# Nanobody variants against a DUF1905 domain-containing protein

The target is a DUF1905 domain-containing protein.

Target sequence: MIITFEAELWSWTARRADSWTFVSLPTDVSEEIRELPGPPRRGFGSLRVRVTVGDSTWATSIFPDKERSCYVLPVKRSIREAEAIEAGDVTTVRLELLD

Starting nanobody, numbered sequentially along the chain: QVQLVESGGGLVQPGGSLRLSCAASGFTFTTFKVEAMGWFRQAPGQGLEAVAAIWINYPLTYYADSVKGRFTISRDNSKNTLYLQMNSLRAEDTAVYYCAAEEAWLVNPGLIRYYWGQGTLVTVSS

Every structure and binding outcome described here is computed rather than measured.

1. If Trp105→Ser/Tyr114→Val were made in the starting design, the first incumbent, binding would probably be compromised. In the binder's CDR3, Trp105 lies against target Arg48, Ala59, Thr60 and Leu98 and hydrogen-bonds to Ser61, while binder Tyr114 meets target Gly43 and bonds to its backbone. The mutant has no reliable modelled pose. Removing two rings plausibly costs contact surface, but their shares cannot be separated.

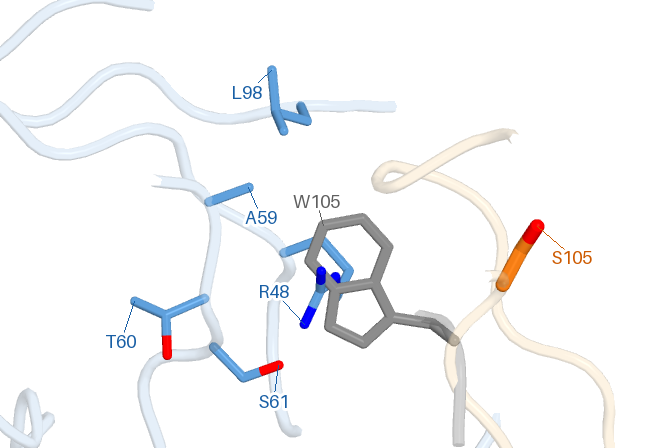
Trp105→Ser beside target Arg48, Ala59, Thr60, Ser61 and Leu98, with the old side chain gray, the new one orange and target residues blue. Here and below, any dashes link polar atoms that lie close in one sampled model; the text follows the consensus of the predictions, so the two can differ.

2. Phe29→Ser/Trp55→Ile/Tyr114→Val yields a binder predicted to grip the target less firmly than the incumbent. Phe29 in CDR1 has no stable target contact, but Trp55 in CDR2 rests against target Phe44, Ser46, Phe63 and Pro64. Isoleucine may cover this largely nonpolar patch poorly, and valine cannot supply tyrosine's hydrogen bond to target Gly43. The mutant cannot be placed with confidence, so both explanations are tentative.

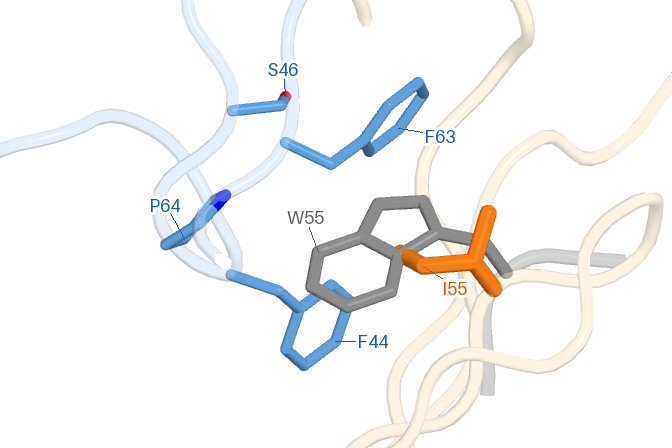
Trp55→Ile beside target Phe44, Ser46, Phe63 and Pro64.

3. Once Gly110→Val is made, the binder is expected to hold the target about as tightly as the incumbent does. The backbone of this CDR3 glycine hydrogen-bonds to target Arg48, whereas valine makes no lasting contact. That bond appears dispensable, and the starting design remains the incumbent.

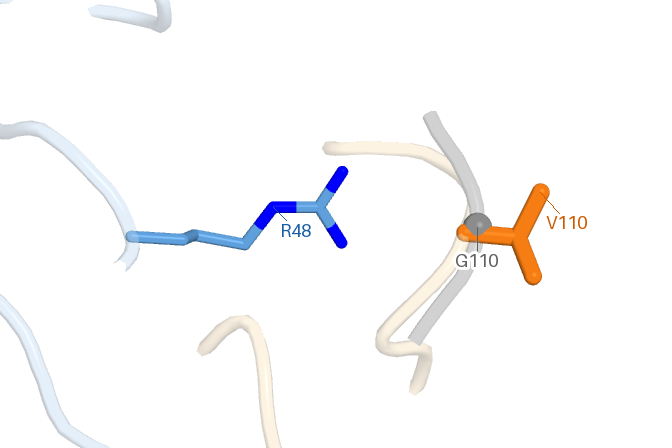
Gly110→Val beside target Arg48.

4. If Trp55→Phe were made, binding would probably be improved. Phenylalanine meets the same target residues as tryptophan: Phe44, Ser46, Phe63 and Pro64. Binder Tyr62 meanwhile leaves target Lys66 for Phe44. The smaller ring may fit the patch more comfortably while preserving aromatic contact. This mutant becomes the incumbent.

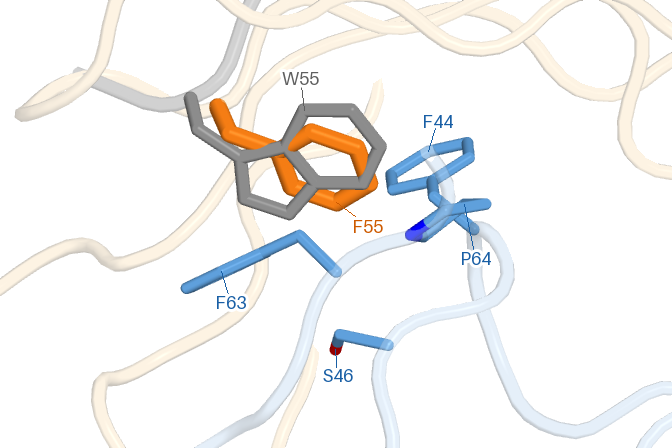
Trp55→Phe beside target Phe44, Ser46, Phe63 and Pro64.

5. Thr31→Gly/Phe55→Leu/Tyr114→Val yields a binder predicted to grip far less firmly than the incumbent. Thr31 in CDR1 has no consistent target partner, but the other mutations remove rings that meet target Gly43, Phe44 and Phe63. No dependable pose emerges. Leucine is hydrophobic but lacks a flat aromatic face, which may matter here, although its effect is not isolated.

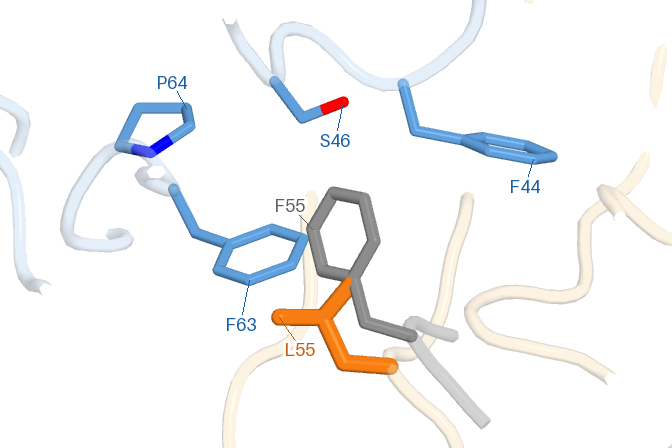
Phe55→Leu beside target Phe44, Ser46, Phe63 and Pro64.

6. Once Phe55→Gly is made, the binder is expected to hold the target much more loosely than the incumbent does. Glycine leaves no side chain to cover target Phe44, Ser46, Phe63 and Pro64, and the binder's placement becomes uncertain. This single mutation shows that position 55 matters, probably through lost packing and perhaps through added flexibility in CDR2.

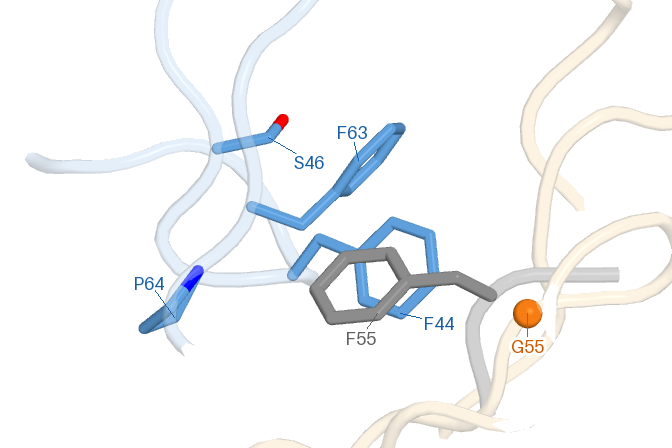
Phe55→Gly beside target Phe44, Ser46, Phe63 and Pro64.

7. If Ala52→Trp/Trp105→Ser were made, binding would probably be strengthened. Framework position 52 only grazes target Phe44 with either side chain. Binder Ser105 gives up tryptophan's broad contact and its bond to target Ser61, and merely brushes Arg48. However, binder Glu35 trades its contacts with target Ser46 and Phe63 for a salt bridge to Arg48. Binder Glu102 also gains a hydrogen bond to the target's Phe44 backbone, and binder Pro59 reaches target Phe22. Removing the bulky ring may let the opposite charges pair, but neither mutation can be credited alone. Both are carried forward alongside Phe55.

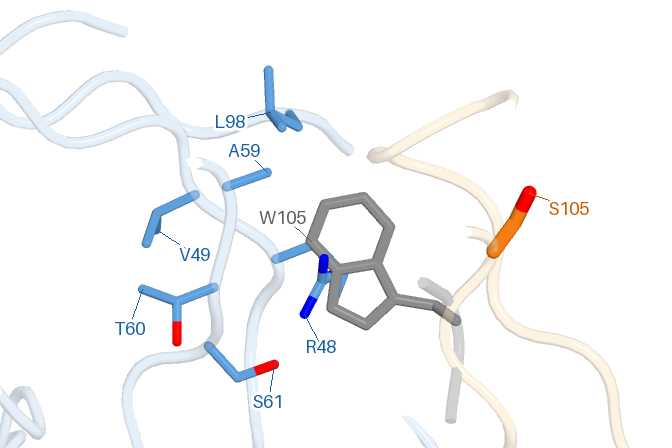
Trp105→Ser beside target Arg48, Ala59, Thr60, Ser61 and Leu98.

8. Pro109→Gly/Gly110→Arg/Ile112→Leu yields a binder with a weaker predicted grip than the incumbent's. In CDR3, Gly109 keeps proline's backbone hydrogen bond to target Arg48 but loses contact with Leu98. Binder Arg110 finds no steady partner, and Leu112 only skims target Arg48, against which isoleucine packs. Binder Glu102 also loses its bond to target Phe44. A more flexible, less closely fitted loop could account for the decline.

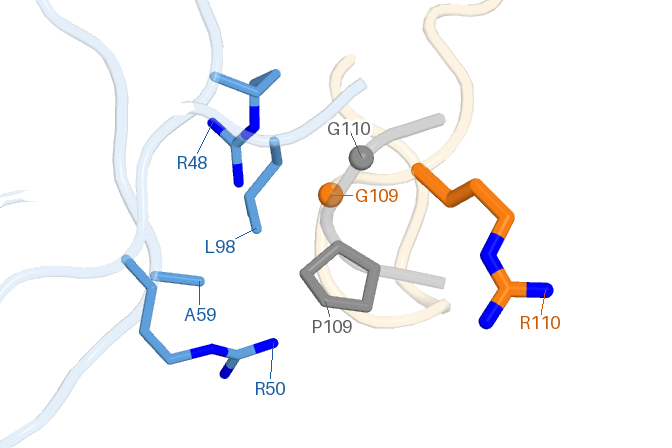
Pro109→Gly/Gly110→Arg beside target Arg48, Arg50, Ala59 and Leu98.

9. Once Ser105→Val/Pro109→Asp is made, the binder is expected to grip more loosely than the incumbent does. Valine loses serine's faint contact with target Arg48. Aspartate gives up proline's contacts with target Arg48 and Leu98 and only brushes Asp99, where like charges may repel. The change at 109 is the likelier cause, though it is not tested alone.

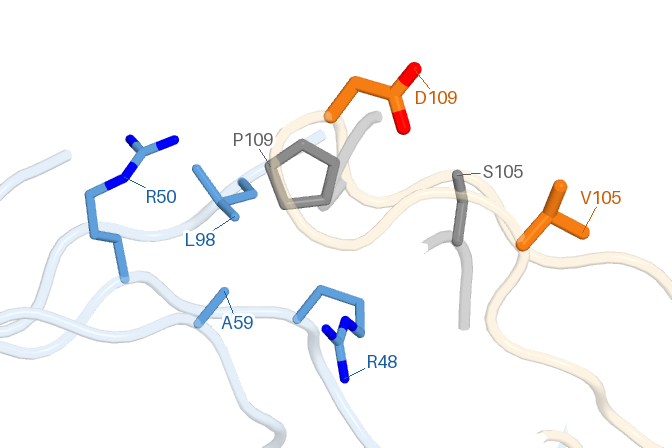
Ser105→Val/Pro109→Asp beside target Arg48, Arg50, Ala59 and Leu98.

10. If Ala53→Trp/Ala104→Met/Pro109→His were made, binding would probably be severely compromised. In the incumbent, Ala53 of CDR2 sits against target Phe44, while Ala104 and Pro109 of CDR3 engage target Arg48. All three replacements are larger and could crowd these sites, but without a trustworthy pose the cause remains unresolved.

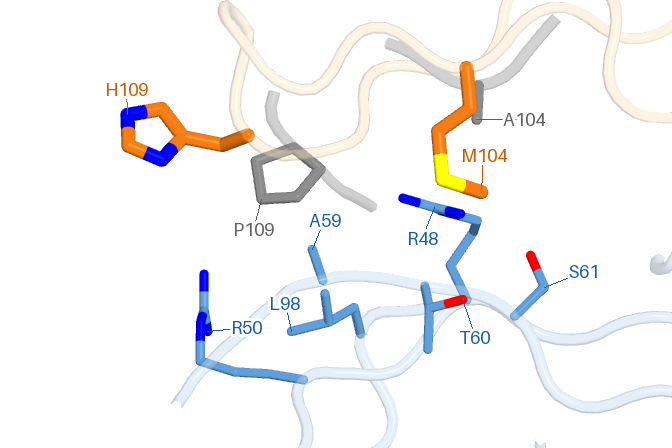
Ala104→Met/Pro109→His, with the mutant laid onto the earlier design's pose, beside target Arg48, Arg50, Ala59, Thr60, Ser61 and Leu98.

11. Phe55→Leu/Glu102→Ile/Gly110→Tyr yields a binder computed to grip far less firmly than the incumbent. The binder loses the ring facing target Phe44, Phe63 and Pro64, along with the glutamate that bonds to the Phe44 backbone. It also gains bulk where glycine lightly touches target Arg48, Leu98 and Asp99. The complex cannot be modelled reliably, and any of these changes could contribute.

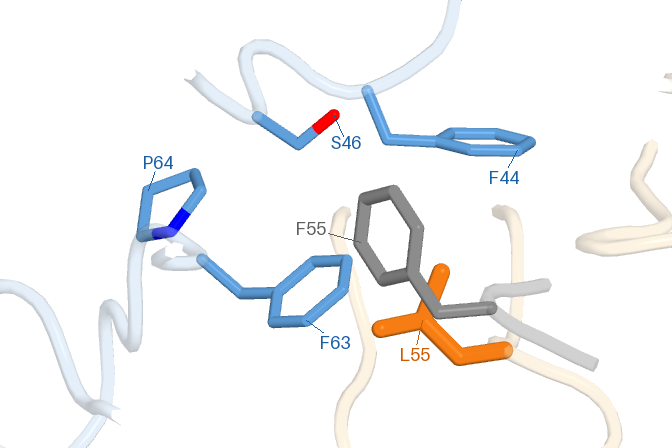
Phe55→Leu beside target Phe44, Ser46, Phe63 and Pro64.

12. Once Pro109→Tyr is made, the binder is predicted to hold the target more loosely than the incumbent does. Tyrosine lies against target Ala59 and Leu98, but the backbone bond to Arg48 disappears. Binder Ala104 also leaves target Arg48, and binder Glu102 loses its bond to target Phe44. These wider losses suggest that proline's constrained backbone helps to shape CDR3.

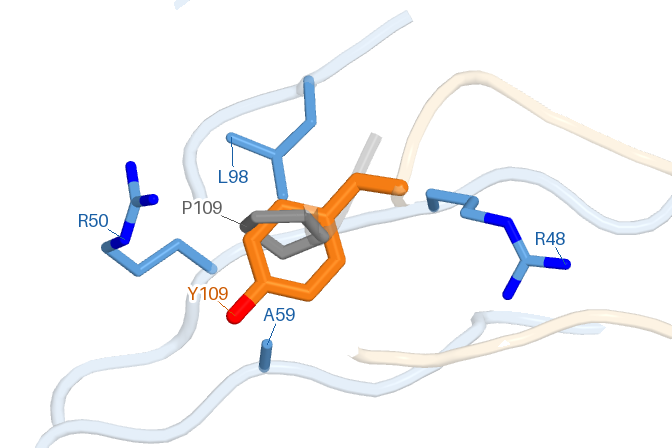
Pro109→Tyr beside target Arg48, Arg50, Ala59 and Leu98.

13. If Phe32→Trp/Phe55→Tyr/Ala104→Tyr were made, binding would probably be improved. Binder Tyr55 stays against target Phe63 and Pro64 and exchanges packing against Phe44 for a hydrogen bond to its backbone, while binder Glu102 loses its own bond there. Binder position 104 still meets target Arg48, and position 32 in CDR1 still lacks a stable contact. Elsewhere, binder Glu35 regains target Phe63, binder Pro109 shifts from target Leu98 to Ala59, and binder Pro59 leaves target Phe22. The hydroxyl at 55 plausibly helps, although this mutant does not isolate it. All three mutations enter the incumbent.

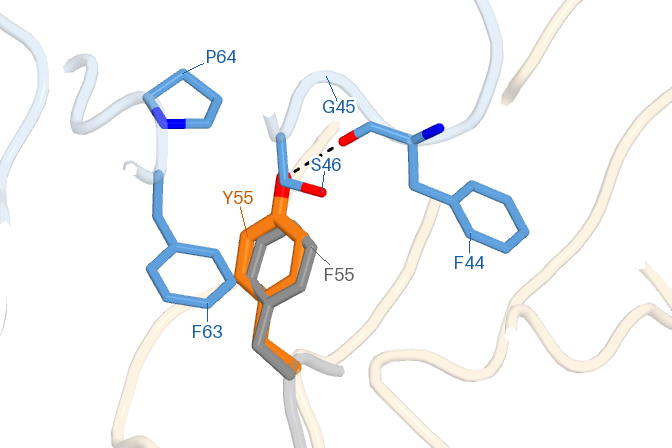
Phe55→Tyr beside target Phe44, Gly45, Ser46, Phe63 and Pro64.

14. Tyr55→Trp yields a binder predicted to grip far less firmly than the incumbent. Tryptophan contacts target Phe44, Ser46, Phe63 and Pro64 but lacks the backbone hydrogen bond. New contacts from binder Tyr62 to target Lys66 and from binder Pro109 to target Leu98 do not compensate. Fit and polar pairing seem to matter more here than ring area.

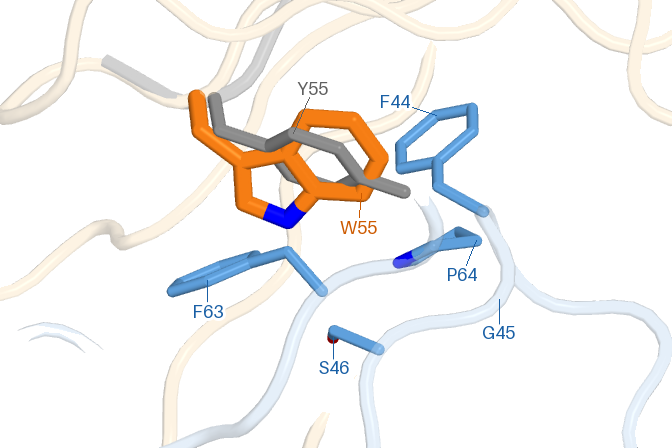
Tyr55→Trp beside target Phe44, Gly45, Ser46, Phe63 and Pro64.

15. Once Tyr55→Phe is made, the binder is expected to grip more loosely than the incumbent does. Only the hydroxyl is removed. The ring meets target Phe44 and Phe63, but the backbone bond and the Pro64 contact are lost. Binder Glu102 switches its hydrogen bond from target Ser46 to the Phe44 backbone. Tyrosine may therefore help by satisfying that backbone itself and freeing the glutamate for the serine.

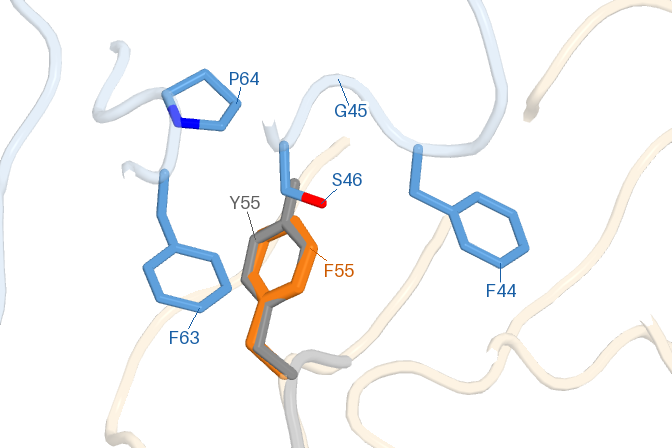
Tyr55→Phe beside target Phe44, Gly45, Ser46, Phe63 and Pro64.

16. If Trp52→Met/Ala100→Leu/Pro109→Asn were made, binding would probably be weakened. Binder Met52 still grazes target Phe44, and Leu100 in CDR3 rests against it as alanine does, but binder Asn109 loses target Arg48 and Ala59. Binder Ala36 also leaves target Phe44. Hydrogen bonds rearrange, with binder Glu35 replacing Glu102 at target Ser46, Glu102 moving to the target's Phe44 backbone, and binder Tyr63 reaching target Glu67. Loss of the proline may outweigh these gains, though the other mutations could share responsibility.

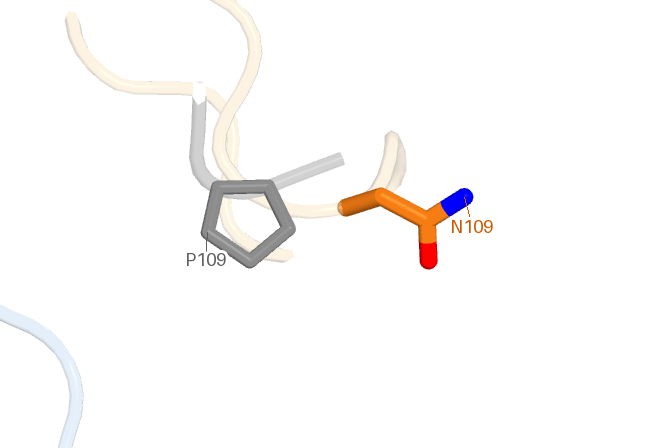
Pro109→Asn, with the old binder laid onto the new pose and no target residue close enough to be drawn.

The best design overall is mutant 13, which carries Phe32→Trp/Ala52→Trp/Trp55→Tyr/Ala104→Tyr/Trp105→Ser relative to the start. It is predicted to bind far better than the starting design, and its interface is modelled with confidence.

Final sequence: QVQLVESGGGLVQPGGSLRLSCAASGFTFTTWKVEAMGWFRQAPGQGLEAVWAIYINYPLTYYADSVKGRFTISRDNSKNTLYLQMNSLRAEDTAVYYCAAEEYSLVNPGLIRYYWGQGTLVTVSS

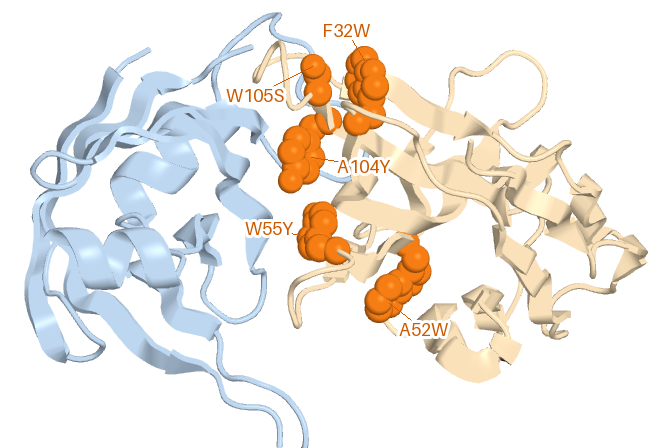
The whole final complex, with the target pale blue, the binder pale orange and side chains that differ from the start as orange spheres.

The predictions favor a binder that surrounds target Phe44 with small and aromatic side chains, here Ala36, Ala50, Ala53, Ala100, Phe40 and Tyr62. Binder residues 57 to 60, which are never varied, cover the aromatic surface of target Trp12, Trp20, Phe22 and Phe63, and binder Asp65 pairs with target Lys66. The clearest preference is at binder position 55, for a single aromatic ring that can hydrogen-bond to the target backbone: tyrosine ranks above phenylalanine, and phenylalanine above tryptophan. Around target Arg48, the favored arrangement has acidic Glu35, rigid Pro109 and packing from Tyr104 and Ile112, with a small Ser105 whose benefit is seen only together with Trp52.

The predictions disfavor glycine at binder position 55 and tyrosine at 109. They also caution against other replacements of Pro109, aliphatic residues at 55, valine at 114 and added bulk at 53 or 100, although that evidence comes only from combined mutations.